Researcher: The site on this RidA family protein from Nocardioides is mostly helical, with small alanines and a valine lying among charged side chains. How does a nanobody cover the nonpolar parts without smothering the charges?

The target: MEKKAFGPASPAPYSGGVISGDLVFVSGQVGKDPESGETAESVADQTAAALENLKAVLADAGLDLGDVVKTTVFLTDVTTIDEMNAVYRAAFPEPLPCRSTIGVAGLPAPEFKVEIEAVARARS

The starting nanobody: QVQLVESGGGLVQAGGSLRLSCTASGYTGIPKLMAWYRQAPGKERELVAAILSDGYTLYADSVKGRFTISRDNTKNTVSLQMDSLKPEDTAVYYCNALVYDESRKKFLFFWGQGTQVTVSS

The two are predicted to dock like this:
């Protein structure tokens, strides 16, 4: 099956999402509010915003967080994992997606503390 | 508008106990997550404990076994029972909740104003 790009229009050199066969790939989402352009200070607030941004991209493909099968969570400070987990656990229905959680040296801007990318299953 | 009001802070001697309470008002649903954070002078705000609407709890290692979080979903109230208090627990304690914001049509955190807990040695 051919791949199909979707998601918000952007001059950046990547798609917001890509559908390929039964899988849907969503680019990493940061904790920035796309309407206001603001990024909250806390990891908790940024995680909530990143998950809302992820939900918005999935919705463009007719999907929601329940369709996600894999996430990767990037933290600039891995010691904040419990703060991120509390928010993350609240957002996903059972069964939970599989996950990697990784401490990184940095994200695309210095105010970003968390980024979440996802793979979902397409619905037929 | 959603408002979170903390109560129960104060001055206590080391080894003593306090119970914090926080009510989310202006919201008709059940917050998916309610939590307590704390911030000591010159320190970053840190998670103390969280409780999901289904009862799942999470505690910072520094308070495990001493603090107990609980919630009453009929009143949208979260409580933190703090036992065996230490001077290191001195901080402003903040309640927060993950709530569906009708005007933005998404889940957002709302924060309380904070309540001071002071543990004297």
């Amino acid at each position: 099956m051919e791949k199909k790009a979707f998601g918000p229009a952007s001059p950046a050199p990547y798609s917001g999402g890509v559908i390929s066969g039964d899988l849907v790939f969503v680019s990493g989402q940061v904790g920035k509010d796309p309407e206001s352009g603001e990024t909250a200070e806390s990891v908790a607030d940024q995680t909530a915003a990143a998950l809302e941004n992820l939900k918005a991209v999935l919705a463009d493909a007719g999907l929601d967080l329940g369709d996600v099968v894999k996430t990767t969570v990037f933290l600039t400070d891995v010691t904040t994992i419990d703060e991120m987990n509390a928010v993350y656990r609240a957002a996903f229905p059972e069964p939970l997606p599989c996950r990697s959680t990784i401490g990184v040296a940095g994200l695309p801007a210095p105010e970003f503390k968390v980024e979440i990318e996802a793979v979902a299953r397409a619905r037929s | 508008q959603v408002q979170l009001v903390e109560s129960g802070g104060g001055l206590v001697q080391a080894g003593g106990s306090l119970r914090l309470s926080c009510t989310a008002s202006g919201y008709t649903g059940i917050p998916k997550l309610m939590a307590w954070y704390r911030q000591a002078p010159g320190k970053e705000r840190e998670l103390v404990a969280a409780i999901l609407s289904d009862g799942y709890t999470l505690y910072a290692d520094s308070v495990k076994g001493r603090f107990t979080i609980s919630r009453d979903n009929t009143k949208n109230t979260v409580s933190l029972q703090m036992d065996s208090l230490k001077p290191e627990d001195t901080a402003v304690y903040y309640c927060n909740a993950l709530v569906y914001d009708e005007s933005r049509k998404k889940f957002l955190f709302f924060w309380g104003q904070g309540t001071q807990v002071t543990v004297s040695s």

Modeller: All structures and binding effects here are computed estimates that experiments would have to confirm. Numbering runs sequentially along each chain, with no antibody scheme. Initially, the binder's CDR1 lies against target A86, V87 and A90, its CDR2 against D82, R89 and A90, and its CDR3 reaches D33 and the stretch from A44 to E52. Each round mutates the parent, the best binder so far.

Researcher: Tell me plainly whether F109R helps or harms binding.

Modeller: It harms predicted binding. In CDR3, F109 rests on target A44, D45, A48 and V87, and with arginine there is no reliable pose. Although D45 offers an opposite charge, this mostly nonpolar patch probably suits arginine poorly.

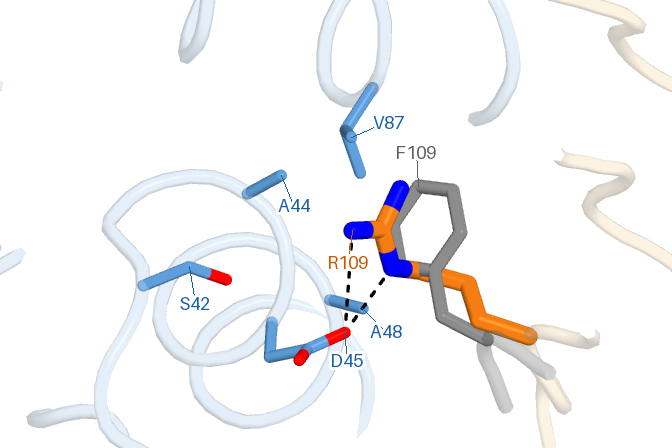
F109R near target A44, D45, A48 and V87, with the old side chain gray, the new one orange and target residues blue. Here and below, any dashes link polar atoms that lie close in one sampled model; the text goes by what most predictions agree on, which may be fewer bonds.

Researcher: Does F107N reduce affinity for the target?

Modeller: No, predicted affinity rises greatly. This CDR3 position keeps its backbone hydrogen bond to target E52, and asparagine adds another to the same residue. Binder Y37 also gains one to target E83. The added polar pairing may explain the gain, and this becomes the parent.

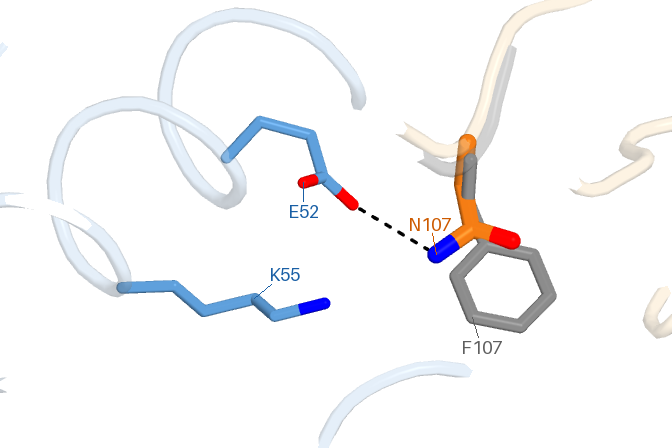
F107N beside target E52 and K55.

Researcher: Is F109I an upgrade?

Modeller: Yes, a predicted upgrade, and it is carried forward. Isoleucine still covers target A44, D45 and A48, though it gives up V87. Elsewhere, binder D54 gains a salt bridge to target R89, binder L47 and L58 settle on D82, and the Y37 hydrogen bond disappears. A smaller hydrophobe may let the whole binder sit differently.

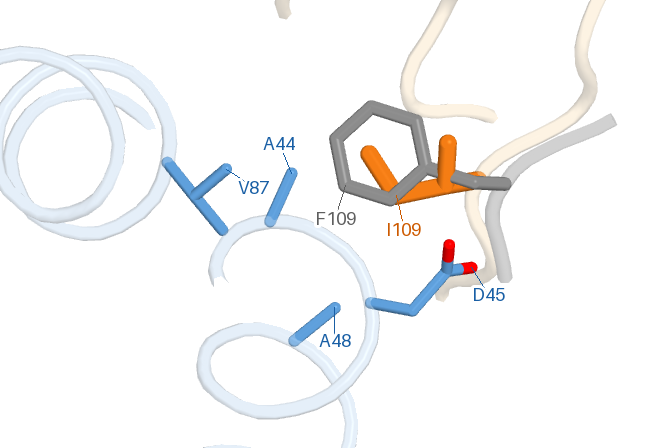
F109I with target A44, D45, A48 and V87.

Researcher: Does going back with N107F help or harm?

Modeller: It harms predicted binding badly. The ring lies against target E52, K55 and A91 and the backbone bond survives, but asparagine's extra hydrogen bond goes, as does the salt bridge from binder K106 to target D33. In this parent, the added packing apparently cannot repay those losses.

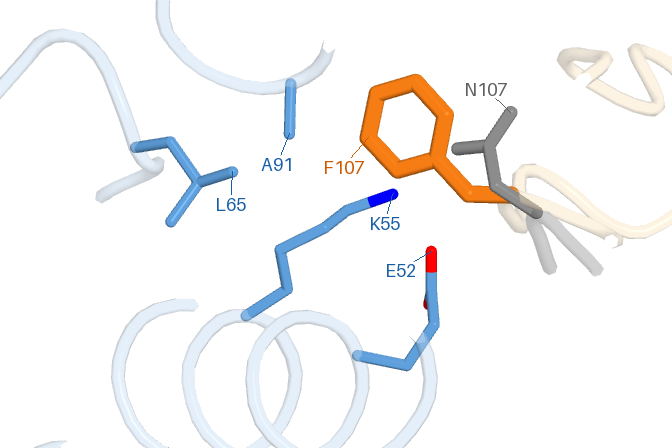
N107F among target E52, K55, L65 and A91.

Researcher: Does K105R weaken binding?

Modeller: No, predicted affinity seems steady. Either side chain at this CDR3 position only grazes target E52, so exchanging positive charges has little to act on. The parent keeps lysine.

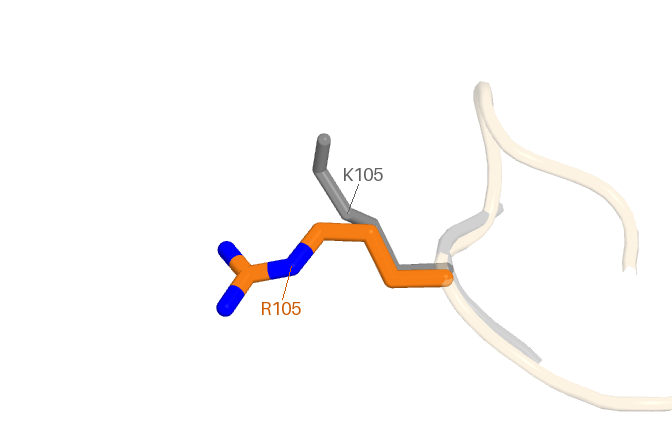
K105R, with no target residue near enough to draw.

Researcher: Is A50L an upgrade?

Modeller: No, a large predicted downgrade. In CDR2, A50 scarcely reaches target A86, whereas leucine presses against it. Binder K32 and Y37 gain hydrogen bonds, but binder L47 leaves target D82 and binder L52 leaves A90. The extra bulk may pry its neighbours away.

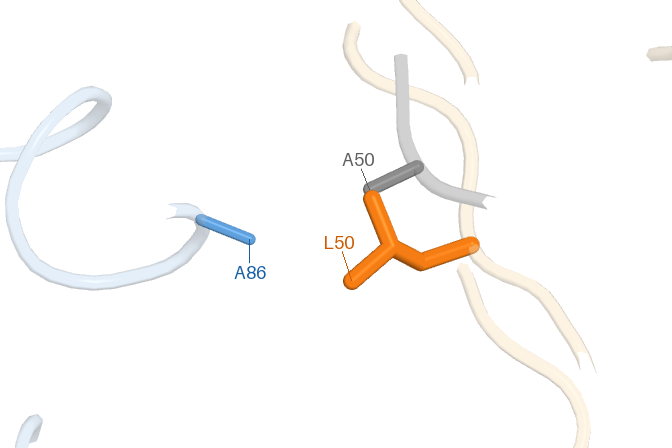
A50L opposite target A86.

Researcher: Plainly, does Y59F help or harm?

Modeller: Neither, really, in the prediction. This CDR2 residue just brushes target D82 with or without its hydroxyl, which therefore seems to contribute little. Tyrosine stays.

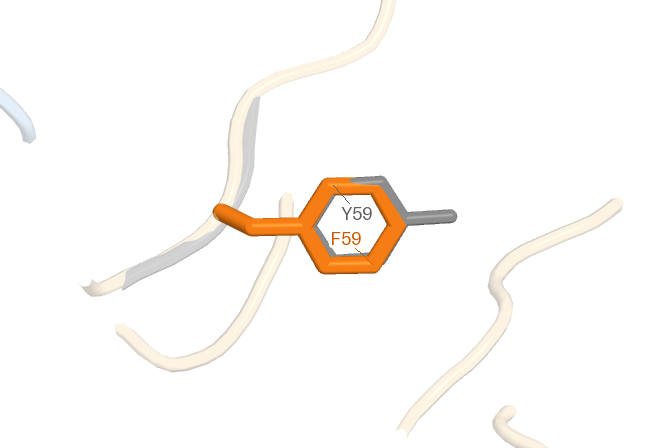
Y59F, with no target residue close enough to show.

Researcher: Does K32S/Y56D/N107I reduce affinity?

Modeller: Yes, predicted affinity falls sharply, and no dependable pose remains. In the parent, K32 skims target A90, Y56 lies on R89, and N107 hydrogen bonds to E52. Losing the aromatic cover or the polar side chain could each hurt, but the blame cannot be divided.

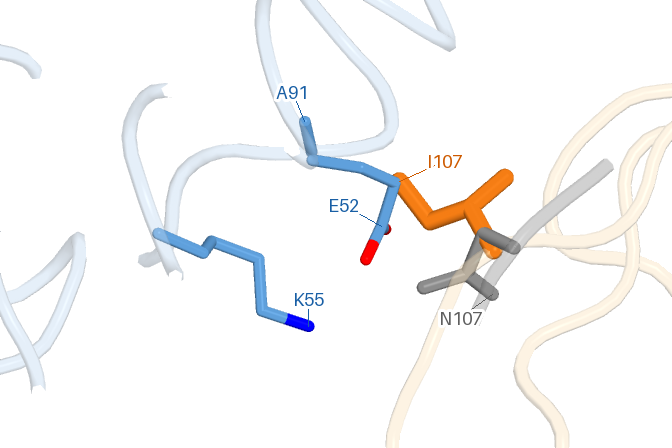
The N107I mutation with target E52, K55 and A91.

Researcher: Is A50E/Y59W/N107L an upgrade?

Modeller: No, a steep predicted downgrade, again without a trustworthy pose. It puts a charge where the binder faces target A86, enlarges a ring at the fringe near D82, and removes the amide that pairs with E52. Any of these could be responsible.

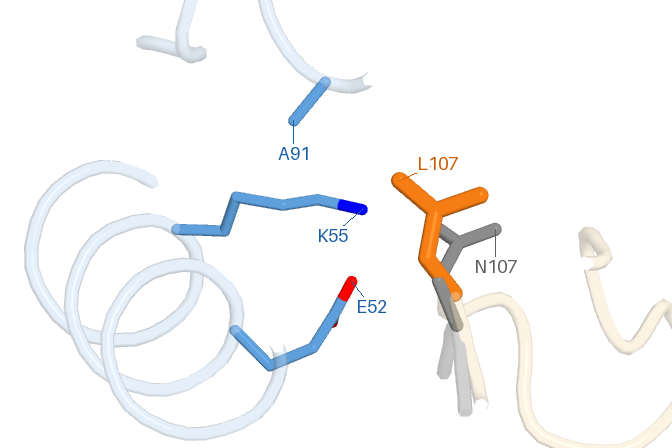
The N107L mutation with target E52, K55 and A91.

Researcher: Tell me whether L33V/A50V/I109V helps or harms.

Modeller: It harms predicted binding. In CDR1, V33 keeps target A86 but loses V87. Binder V50 now meets A86, while V109 holds only D45, abandoning A44 and A48. Binder L98 picks up V87, yet the shortened side chains plausibly leave too much uncovered. No single mutation is isolated.

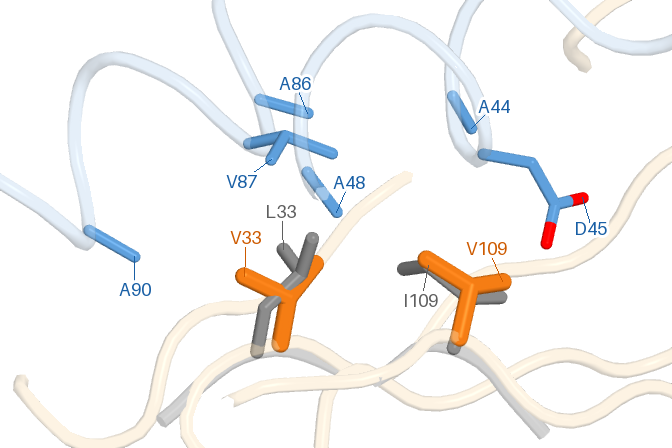
I109V and L33V with target A44, D45, A48, A86, V87 and A90.

Researcher: Does N107D cost affinity?

Modeller: No, computed affinity is about level. Aspartate keeps the backbone bond to target E52 and forms a salt bridge with target K55, but loses the extra hydrogen bond and puts its negative charge close to E52. These effects may cancel. Asparagine remains in the parent.

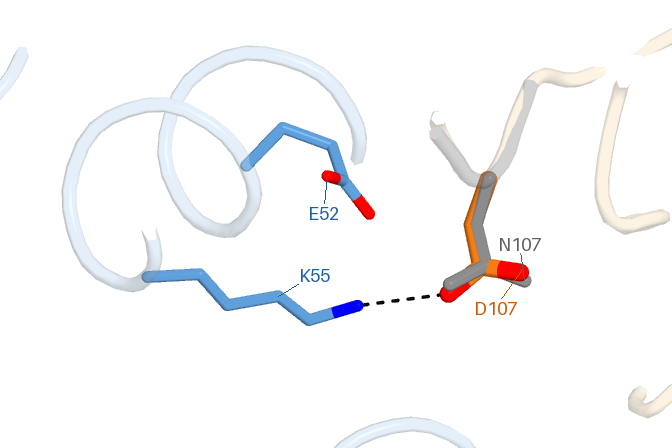
N107D with target E52 and K55.

Researcher: Is L58F an upgrade?

Modeller: No, more of a sidegrade in the model. Leucine in CDR2 sits on target D82, whereas phenylalanine shifts to N85, A86 and R89. Binder D54 loses its salt bridge to R89, perhaps offsetting the broader packing. Leucine is retained.

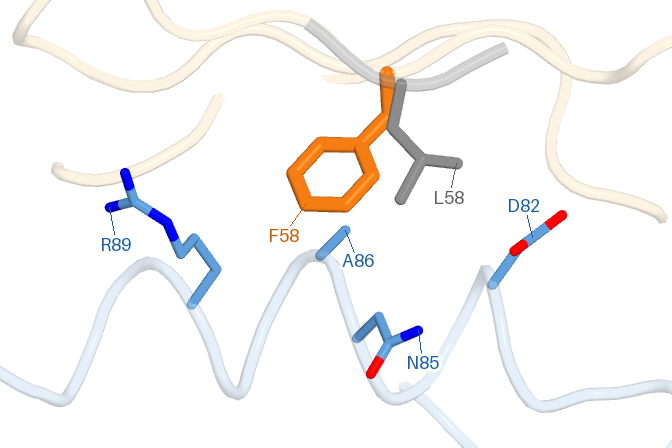
L58F with target D82, N85, A86 and R89.

Researcher: Does L52T/N107F/I109F help or harm?

Modeller: It helps predicted binding and becomes the parent. In CDR2, T52 contacts target R89 and A90 just as leucine does. Binder F107 trades the extra hydrogen bond for packing on target A48, E52 and A91, and F109 regains V87. Binder K32 and L33 settle on A90, while contacts with target E83 are lost.

Both phenylalanines are starting residues, so this design differs from the start only by L52T. Since N107F alone is unfavorable in the earlier parent, the preference there appears to depend on the rest of the binder.

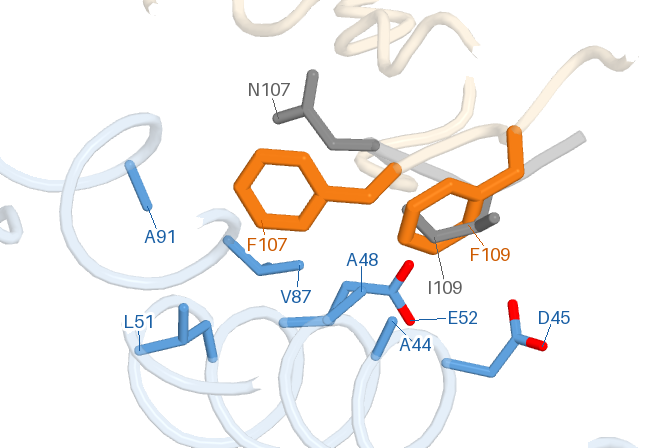
N107F and I109F with target A44, D45, A48, L51, E52, V87 and A91.

Researcher: Does F109Y reduce affinity?

Modeller: Yes, predicted affinity drops steeply. Phenylalanine fits against target A44, D45, A48 and V87, but tyrosine yields no credible pose. Its hydroxyl probably lacks room or a bonding partner, which fits arginine's poor showing here.

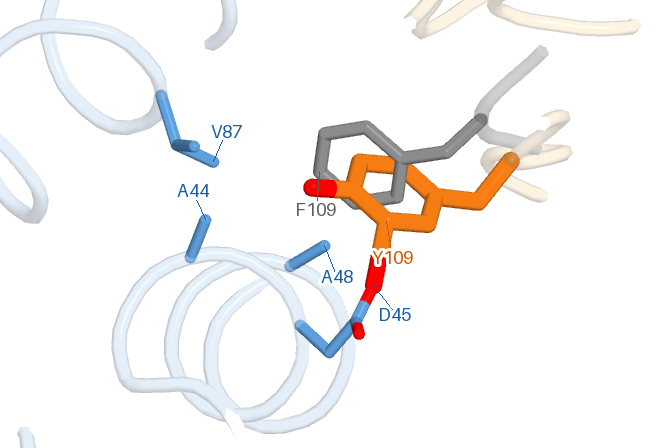
F109Y with target A44, D45, A48 and V87.

Researcher: Is L58A an upgrade?

Modeller: No, a major predicted downgrade. In this parent, L58 covers target D82 and N85, while alanine hardly reaches D82. Binder Y37 and L47 regain target E83, evidently without compensating. Given that phenylalanine is tolerated earlier, the position seems to need bulk.

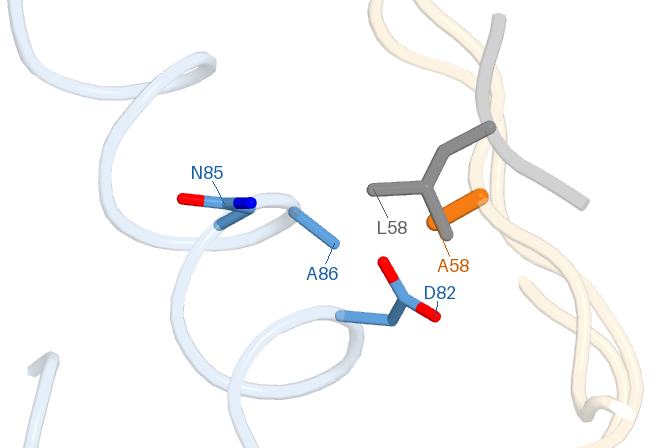
L58A with target D82, N85 and A86.

Researcher: Does K106R help or harm?

Modeller: It harms predicted binding. This CDR3 lysine forms salt bridges with target D33 and E52. Arginine makes neither, instead lying against target P34 and E52 and hydrogen bonding to N53, while binder F107 loses target A91. The charge is unchanged, so lysine's geometry probably matters.

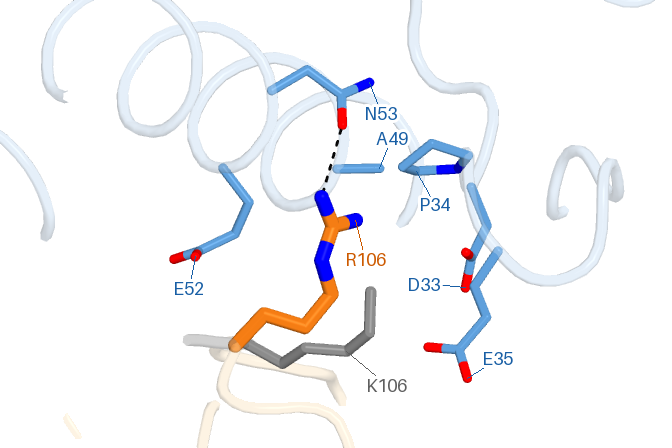
K106R with target D33, P34, E35, E52 and N53.

Researcher: Does L98A reduce affinity?

Modeller: Yes, predicted affinity falls heavily, with no convincing pose. L98 makes only glancing contact with target V87 and A90, which does not explain so large an effect. It may support CDR3 or neighbouring binder side chains.

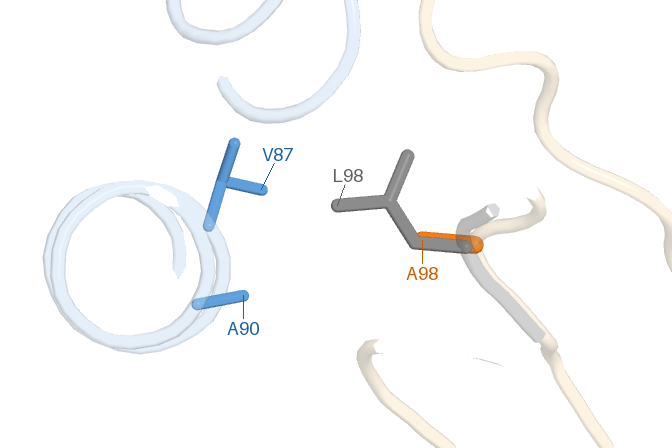
L98A with target V87 and A90.

Researcher: Which design is best overall?

Modeller: The one from the L52T/N107F/I109F round, with a confidently modelled interface and predicted binding far better than the start.

Its sequence: QVQLVESGGGLVQAGGSLRLSCTASGYTGIPKLMAWYRQAPGKERELVAAITSDGYTLYADSVKGRFTISRDNTKNTVSLQMDSLKPEDTAVYYCNALVYDESRKKFLFFWGQGTQVTVSS

Because the other mutations are reversed, that comparison isolates L52T. Threonine touches the same target residues as leucine, so its own contacts do not explain the gain. A shorter, more polar side chain may seat the binder better beside target R89.

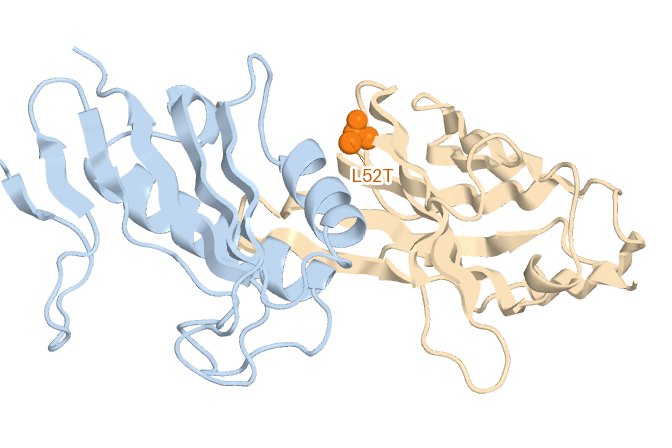
The final complex, with the target pale blue, the binder pale orange and the side chain differing from the start as orange spheres.

Researcher: What does this target want from a binder?

Modeller: The predictions favor nonpolar cover over its small residues, with well-placed charges alongside. Binder position 109 needs a sizeable hydrophobe, phenylalanine or isoleucine, over target A44, D45 and A48. Position 107 keeps a backbone bond to target E52, with asparagine or aspartate preferred while the binder has L52, and phenylalanine working alongside T52 and F109. Binder K106 pairs with target D33 and E52.

Along the other helix, the predictions favor threonine at binder position 52, against target R89 and A90, and a bulky hydrophobe at 58. Binder L33, D54 and Y56 also supply contacts there, though none is tested alone. Conservative swaps at binder positions 59 and 105 matter little. The changes to avoid are arginine or tyrosine at 109, arginine at 106, a bulky residue at 50, and trimming L58 or L98 to alanine.